# Mutational design of a nanobody against RecX

RecX is a bacterial regulator of the recombination protein RecA, and the target here comes from the Chlorobium/Pelodictyon group.

Target sequence: MSASRHDGRKGRTSFQSTPEQALAHAFKLLGLRSHSRRELGEKLQRKGFEETHTARALERLMKLGLLDDRAFGLEFLQSRSRQKPAGRLKLQMELQKHGLERDLVDELLRDYDAKGPCLRAAEKKLRTLGSAPGPKEREKLIRFLSGRGFMWEEIREALNELLTENGEGYA

The site comprises the helical stretch from Glu20 to Leu32, its flanking loops, and residues around Lys47 and from Lys63 to Glu75. The binder is a nanobody, a single antibody domain with three variable loops, CDR1 to CDR3.

Starting nanobody: EVQLVESGGGLVQTGDSLRLSCAASGSDEKFYLTAWFRQAPGKQRELVARVSVNGNALYADFAKVRFTISRDTAKQTVYLQMSSLRPEDTAVYYCAVGVTYSGYWGQGTQVTVSS

Predicted structure:
Amino acid sequence: MSASRHDGRKGRTSFQSTPEQALAHAFKLLGLRSHSRRELGEKLQRKGFEETHTARALERLMKLGLLDDRAFGLEFLQSRSRQKPAGRLKLQMELQKHGLERDLVDELLRDYDAKGPCLRAAEKKLRTLGSAPGPKEREKLIRFLSGRGFMWEEIREALNELLTENGEGYA
Amino acid sequence: EVQLVESGGGLVQTGDSLRLSCAASGSDEKFYLTAWFRQAPGKQRELVARVSVNGNALYADFAKVRFTISRDTAKQTVYLQMSSLRPEDTAVYYCAVGVTYSGYWGQGTQVTVSS
Repeated sequence: MSASRHDGRKGRTSFQSTPEQALAHAFKLLGLRSHSRRELGEKLQRKGFEETHTARALERLMKLGLLDDRAFGLEFLQSRSRQKPAGRLKLQMELQKHGLERDLVDELLRDYDAKGPCLRAAEKKLRTLGSAPGPKEREKLIRFLSGRGFMWEEIREALNELLTENGEGYA
Repeated sequence: EVQLVESGGGLVQTGDSLRLSCAASGSDEKFYLTAWFRQAPGKQRELVARVSVNGNALYADFAKVRFTISRDTAKQTVYLQMSSLRPEDTAVYYCAVGVTYSGYWGQGTQVTVSS
């Protein structure tokens, strides 16, 4: 692929893509946080590394265990759980945005139990709605939880738990 | 330029604990991947654990229960706490940071676990 251009005296102004430099840059990026394979590859290409050098760096990192999409997804979900509660649908979109394949995303979320997070989100929102929520406040709460990616069954259970003073649903 | 010093290895018995330390010096601490690798005689070097700057840690399967990686960003030091050591943990342990992985490994620290 072109090698006619060269200005590698002191390295003052020129960038040269090599497999070693791509690997070194990827290693620095991974030190900041985990990355998915696609995300890391895109960053290396945006930095100016040639596709073949990027591919070799990613392959090496995968063999060393430093680049693993399943491990990235698990870490993402663990870190995400400490933020605003979110339902399965929102987490699915966020994982896919980071470049994880759909089958892996489905696997990672297979056992995700959104009932607790949904209840916690509902409790917090309910405190902002005043003392005795009526039909309008119930509708606002449903829309809020739906916008956070929760499924109807999780929403319904949270409403049944919170909208009775002793844990019984209203008739 | 980054300099790595691993320490804390030694001869111990099965079931013992050890704490390995890796001190790094240099100007680019915020961009370092901090990781521990090990290499037993005749085997390829393998990842033990890594930790990101925000403190999230990932472990090899053999290490998940028995080992803990941590870092002290103020001291630019990464640690590997090893417990319930077994003879198969016998290896030279290396720490790795971003700038040194591209072709440089320090001397490592020997861990020997007797039965």

Residues are numbered sequentially along each chain, without an antibody numbering scheme. Every structure and effect described here is a prediction from a structural model, plausible but unverified by experiment. Each design is made from and compared with the parent sequence, the best so far, and mutations always refer to the nanobody. The starting sequence has no reliably modelled placement on RecX.

## Tyr32His/Val53Tyr/Asn56Asp

The predicted effect of Tyr32His/Val53Tyr/Asn56Asp is negative. The design shrinks a CDR1 ring and adds bulk and negative charge to CDR2. Neither it nor the parent sequence docks convincingly, so contacts cannot explain the loss.

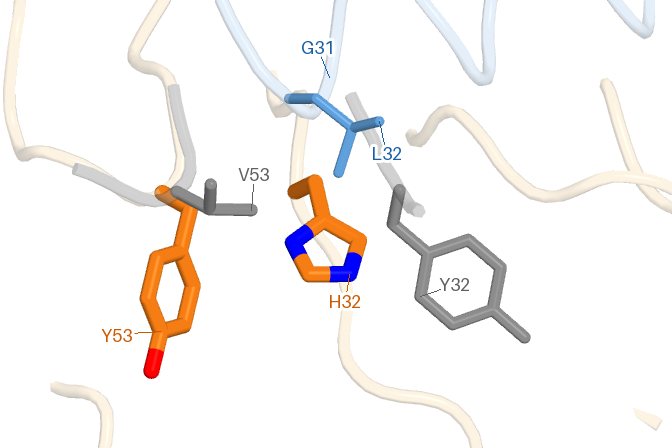
Tyr32His and Val53Tyr near target Gly31 and Leu32, with old side chains in gray, new ones in orange and target residues in blue. In every panel, a dashed line is a polar contact in that particular model; the description keeps to bonds found in a majority of the models.

## Tyr32Asn/Tyr101Trp

Tyr32Asn/Tyr101Trp has a neutral predicted effect. A small amide in CDR1 and a larger ring in CDR3 leave the placement unresolved, and neither is kept.

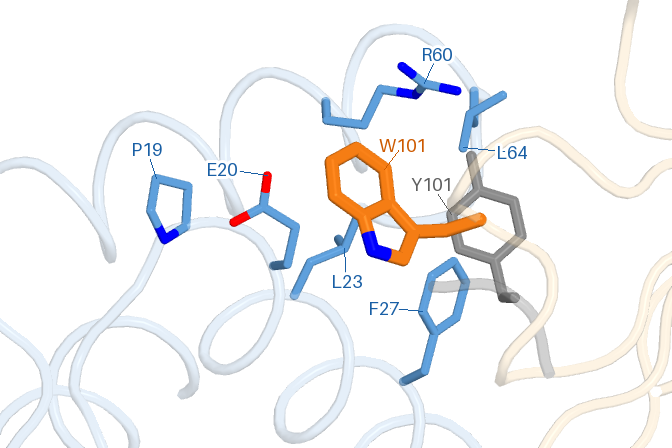
Tyr101Trp with target Glu20, Leu23, Phe27 and Leu64.

## Leu58Glu

For Leu58Glu, the predicted effect is negative. An acid replaces a hydrophobic CDR2 side chain, but without a dependable pose the cause is unclear.

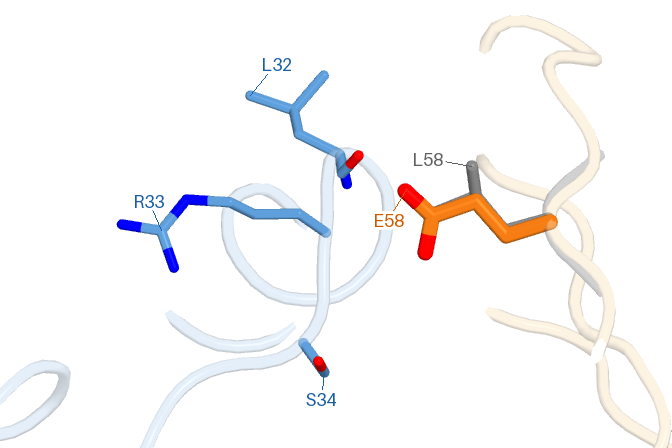
Leu58Glu near target Leu32, Arg33 and Ser34, with the old binder superposed on the new pose.

## Tyr101Asn

The predicted effect of Tyr101Asn is negligible. Removing this CDR3 ring makes little difference while the nanobody lacks a defined position, and tyrosine stays.

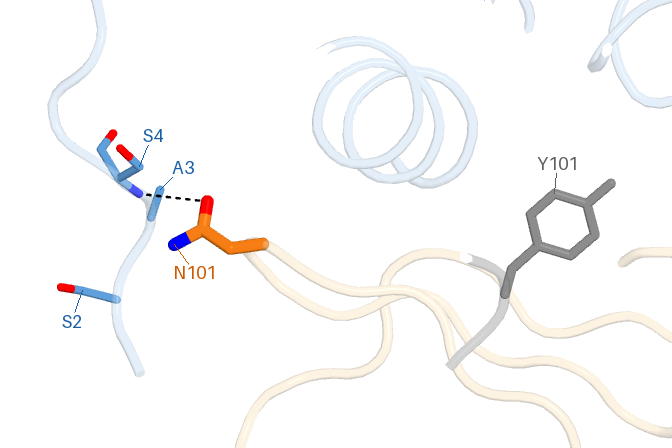
Tyr101Asn near target Ser2, Ala3 and Ser4, with the old binder superposed on the new pose.

## Phe31Leu/Tyr32Arg/Tyr101Gln

Phe31Leu/Tyr32Arg/Tyr101Gln has a negative predicted effect. The loops lose aromatic side chains, but docking remains uncertain and no single mutation can be blamed.

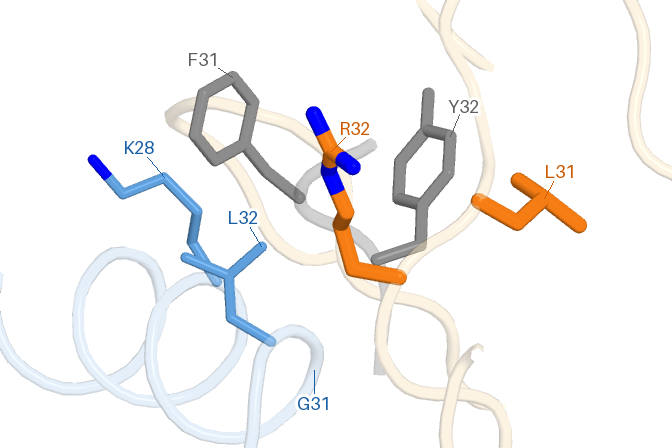
Phe31Leu and Tyr32Arg with target Lys28, Gly31 and Leu32.

## Gly103Leu

With Gly103Leu the predicted effect is positive, and this design becomes the parent sequence. A credible pose emerges, with the new CDR3 leucine lying against target Leu23, Ala24 and Phe27. Glycine has no side chain to offer this nonpolar helix face, whereas leucine can shield it from water, which probably anchors the nanobody.

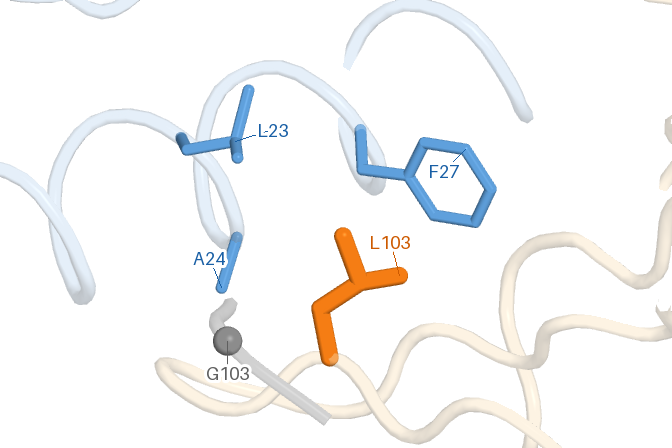
Gly103Leu with target Leu23, Ala24 and Phe27, the old binder superposed on the new pose.

## Ala35Tyr/Tyr101Glu/Ser102Asn

The predicted effect of Ala35Tyr/Tyr101Glu/Ser102Asn is strongly negative, and the defined pose is lost. In the parent sequence, Tyr101 rests against target Thr13, Phe15, Gln21 and Lys47 and hydrogen-bonds to that lysine. Ala35 only grazes target Phe27, as Ser102 does Thr13 and Ala24. Losing the ring at 101 is a plausible cause, although a bulky Tyr35 could also crowd the interface.

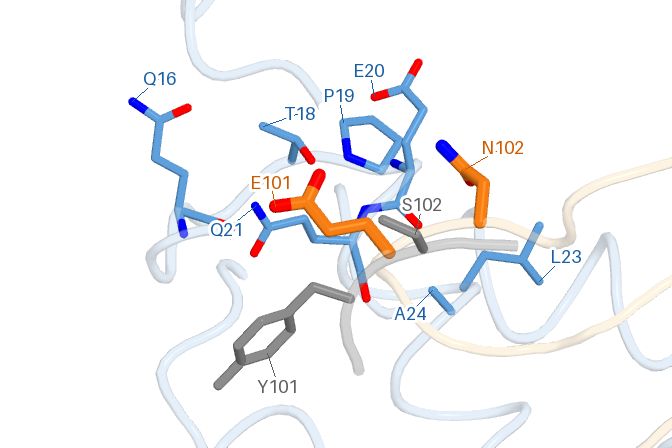
Tyr101Glu and Ser102Asn near target Glu20, Gln21 and Ala24, with the variant superposed on the earlier pose.

## Leu33Ile/Leu58Arg/Tyr101Ala

Leu33Ile/Leu58Arg/Tyr101Ala gives a negative predicted effect. In CDR1, residue 33 keeps its contact with target Phe27 and exchanges Gly31 for Leu66. Arg58 gains a salt bridge to target Glu75, but Ala101 gives up the tyrosine's packing and hydrogen bond and merely brushes target Ala24. That loss may outweigh any gain elsewhere.

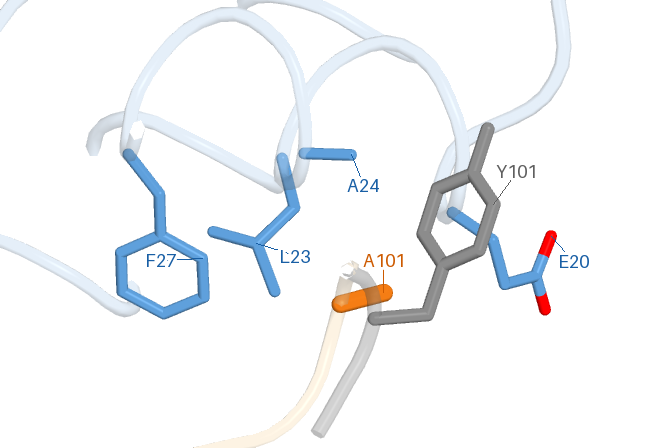
Tyr101Ala with target Glu20, Leu23, Ala24 and Phe27, the old binder superposed on the new pose.

## Glu29Ile/Arg50Tyr/Leu58Ile

For Glu29Ile/Arg50Tyr/Leu58Ile the predicted effect is strongly negative, with no reliable pose remaining. Glu29 and Leu58 make only marginal contacts in the parent sequence, whereas Arg50 in CDR2 hydrogen-bonds to target Ser34 and lies against Leu66. Replacing this flexible hydrogen-bond donor with a rigid ring is the likeliest cause, though it is not tested alone.

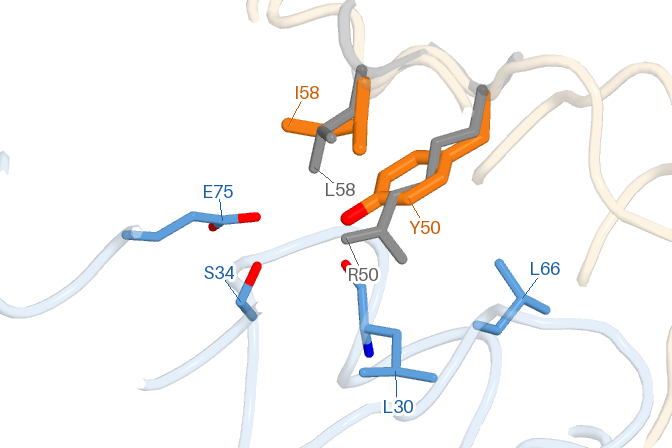
Arg50Tyr and Leu58Ile with target Leu30, Ser34, Leu66 and Glu75, the variant superposed on the earlier pose.

## Leu58Arg

Alone, Leu58Arg has a positive predicted effect and joins Leu103 in the parent sequence. Leucine scarcely reaches target Ser34 and Glu75, while the longer, positively charged arginine forms a salt bridge with Glu75. Charge complementarity probably explains the gain, which also suggests that the earlier design containing Arg58 suffered from its other mutations.

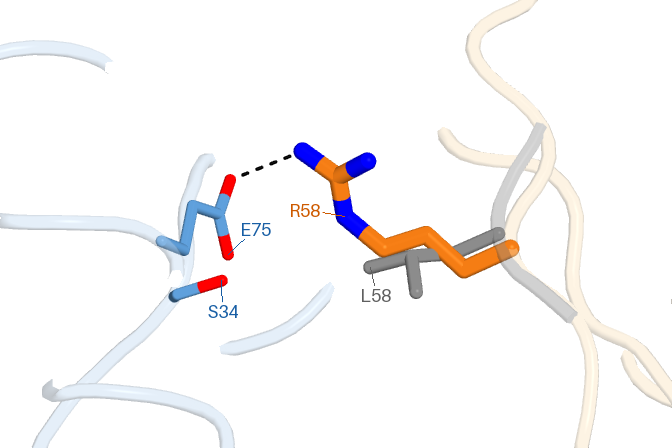
Leu58Arg with target Ser34 and Glu75.

## Tyr32Trp

The predicted effect of Tyr32Trp is neutral, and it is not retained. Tyrosine lies against target Lys28 and Leu32, while tryptophan keeps only Lys28, and the nanobody's Leu33 loses contact with target Leu30. The larger ring brings no evident advantage in this setting.

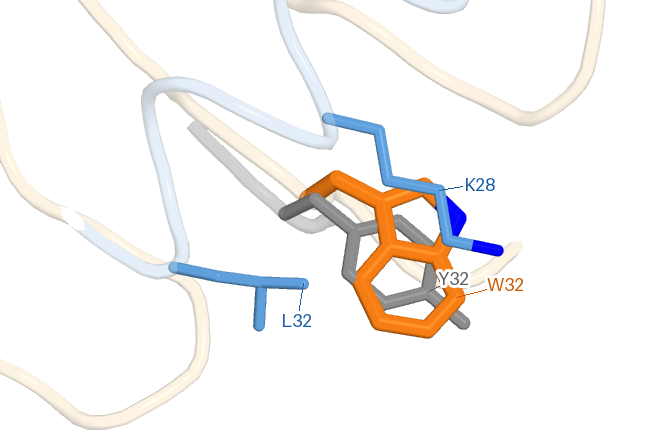
Tyr32Trp with target Lys28 and Leu32.

## Thr100Gly

Thr100Gly has a strongly negative predicted effect. In CDR3, a faint threonine contact with target Lys28 becomes a faint glycine contact with Ala24, too little to explain the result. Elsewhere, the nanobody's Leu33, Leu47 and Tyr101 lose their packing against target Leu30, Gly65 and Thr13, respectively. Glycine's flexibility may unsettle the loop in this particular sequence.

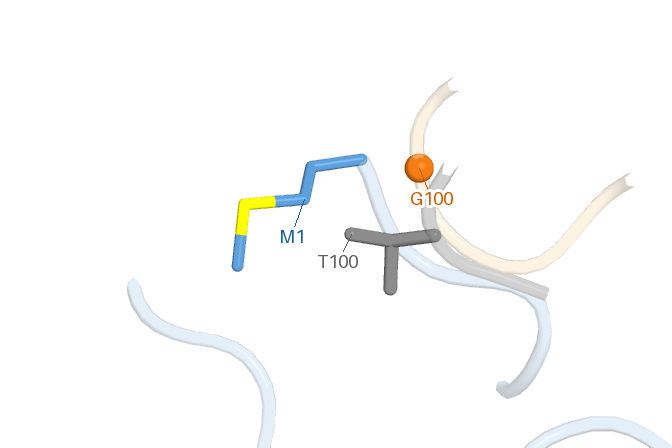
Thr100Gly with target Met1, the old binder superposed on the new pose.

## Asn56Gln/Gly98Ala

For Asn56Gln/Gly98Ala the predicted effect is positive, and both mutations are carried forward. Gly98 in CDR3 hardly meets target Phe27, whereas alanine's methyl group packs against the ring. Neither amide at 56 makes a persistent contact. The nanobody's Val53 gains a backbone-to-backbone hydrogen bond with target Gly31, while Leu33 leaves target Leu30. Closer packing on Phe27 is a reasonable explanation, but the mutations are not separated.

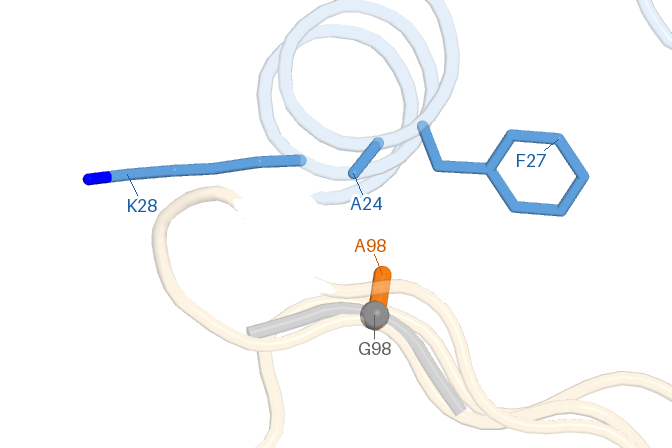
Gly98Ala with target Ala24, Phe27 and Lys28.

## Ser52Arg/Arg58Tyr/Thr100Ala

The predicted effect of Ser52Arg/Arg58Tyr/Thr100Ala is strongly negative. Ser52 sits against target Gly31; arginine also reaches Arg33 and Ser34, hydrogen-bonds to the Leu30 backbone and, like the nanobody's Arg50, forms a salt bridge with Glu75. However, Tyr58 surrenders its predecessor's bridge to Glu75 and only skims Ala71. Ala100 loses the hydrogen bond that Thr100 now makes to target Lys28, and framework Phe37 separates from target Phe27. The new polar contacts apparently cannot compensate for these losses.

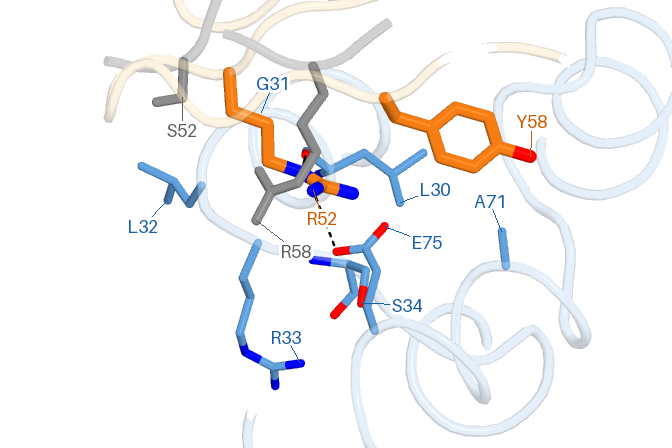
Ser52Arg and Arg58Tyr with target Leu30 to Ser34, Ala71 and Glu75.

## Tyr101Ala

On its own, Tyr101Ala produces a strongly negative predicted effect. Tyrosine packs against target Thr13, Ser14, Phe15, Gln21 and Lys47, with a hydrogen bond to Lys47; alanine only grazes Glu20 and Ala24. The pose shifts, and although Arg50 gains a hydrogen bond to target Ser34, the nanobody's Phe37, Arg45 and Ser52 part from target Phe27, Leu64 and Gly31, respectively. Tyr101 tolerated replacement before a pose was established, but now appears to hold the wider interface in place.

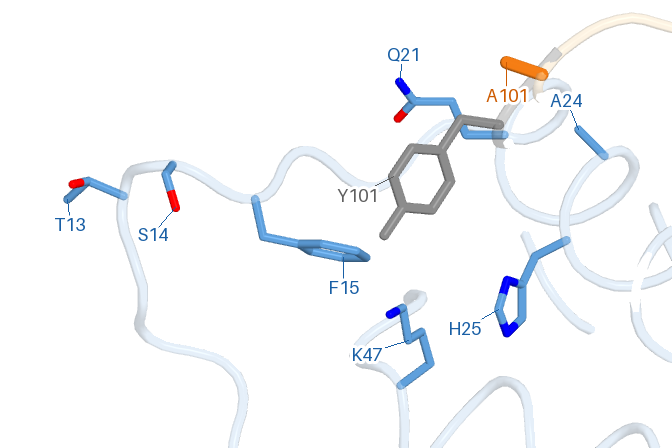
Tyr101Ala with target Thr13 to Phe15, Gln21, Ala24, His25 and Lys47.

## Tyr32Trp/Leu33Ile/Thr100Gly

Tyr32Trp/Leu33Ile/Thr100Gly has a positive predicted effect and becomes the parent sequence. Residue 32 keeps target Leu32 but releases Lys28, and residue 33 withdraws from target Phe27 and Gly31. Gly100 uses its backbone to hydrogen-bond to target Lys28, replacing the threonine's bond.

Elsewhere, the nanobody's Thr34 takes over from Ser52 against target Gly31, Arg50 hydrogen-bonds to target Ser34, and Asn54 pairs its backbone with that of target Leu32. Tyr101 and Ser102 lose their contacts with target Thr13. Tested singly in an earlier parent sequence, Tyr32Trp was neutral and Thr100Gly strongly negative, so the gain probably depends on the combination or on the intervening Asn56Gln/Gly98Ala.

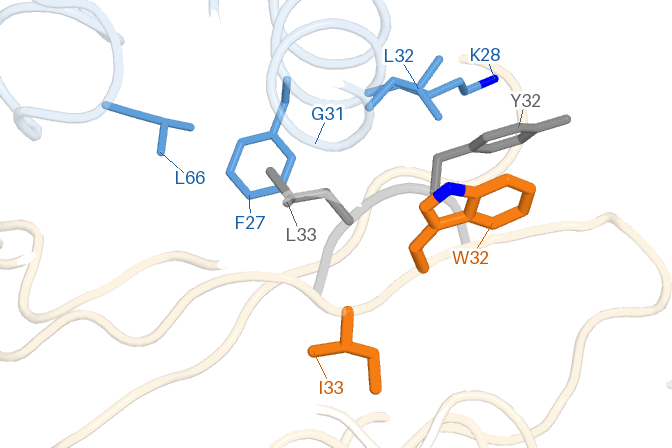
Tyr32Trp and Leu33Ile with target Phe27, Lys28, Gly31, Leu32 and Leu66.

## Glu29Asp/Trp32Ser/Tyr101Gln

The predicted effect of Glu29Asp/Trp32Ser/Tyr101Gln is strongly negative. The shorter Asp29 loses glutamate's salt bridge to target Arg12, and Ser32 replaces packing on target Leu32 with glancing contacts. Gln101 meets target Gln21 and Ala24 but abandons Ser14, Phe15, Lys47 and Phe49. As the pose shifts, Ile33 gains target Phe27, while Thr34, Phe37 and Arg45 lose target Gly31, Phe27 and Leu64, respectively. Each shortened side chain could contribute, and the shift recalls that caused by Tyr101Ala.

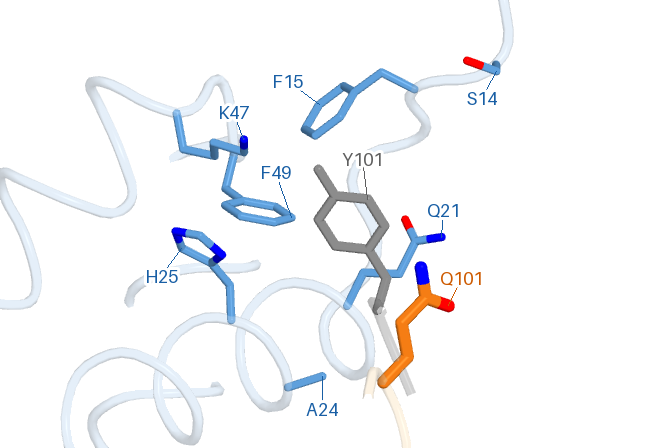
Tyr101Gln with target Ser14, Phe15, Gln21, Ala24, His25, Lys47 and Phe49.

## What RecX wants from a binder

The best design carries Tyr32Trp/Leu33Ile/Asn56Gln/Leu58Arg/Gly98Ala/Thr100Gly/Gly103Leu. It is predicted to be far better than the starting nanobody, with a confidently modelled interface.

Final sequence: EVQLVESGGGLVQTGDSLRLSCAASGSDEKFWITAWFRQAPGKQRELVARVSVNGQARYADFAKVRFTISRDTAKQTVYLQMSSLRPEDTAVYYCAVAVGYSLYWGQGTQVTVSS

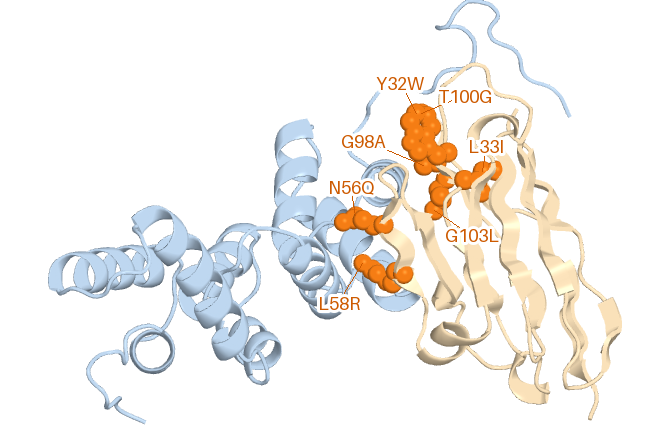
The final complex, with RecX in pale blue, the nanobody in pale orange and side chains that differ from the start as orange spheres.

The predictions favor nonpolar cover for the target helix around Leu23, Ala24 and Phe27, supplied by leucine at 103, small alanines at 96 and 98, and framework Phe37. Framework Phe37, Arg45, Leu47 and Trp105 extend this cover across target Leu64 to Leu66. At 101 they favor tyrosine, whose ring lies by target Phe15 and Phe49 and which hydrogen-bonds to Lys47.

Around this core, the modelled interface favors long charged side chains: Arg58 opposite target Glu75 and Glu29 opposite Arg12. Arg50 and Gln56 hydrogen-bond to target Ser34, while the backbones of Val53 and Asn54 pair with target Gly31 and Leu32. An aromatic residue at 32 packs on target Leu32. Of all these choices, Leu103, Arg58 and Tyr101 have the support of single mutations.

The predictions argue against shrinking Tyr101, removing the positive charge at 58 and, less certainly, placing bulky residues at 35 or 52 or replacing Arg50. Glycine at 100 is favored only in the context where its backbone reaches target Lys28, and should not be assumed to help elsewhere.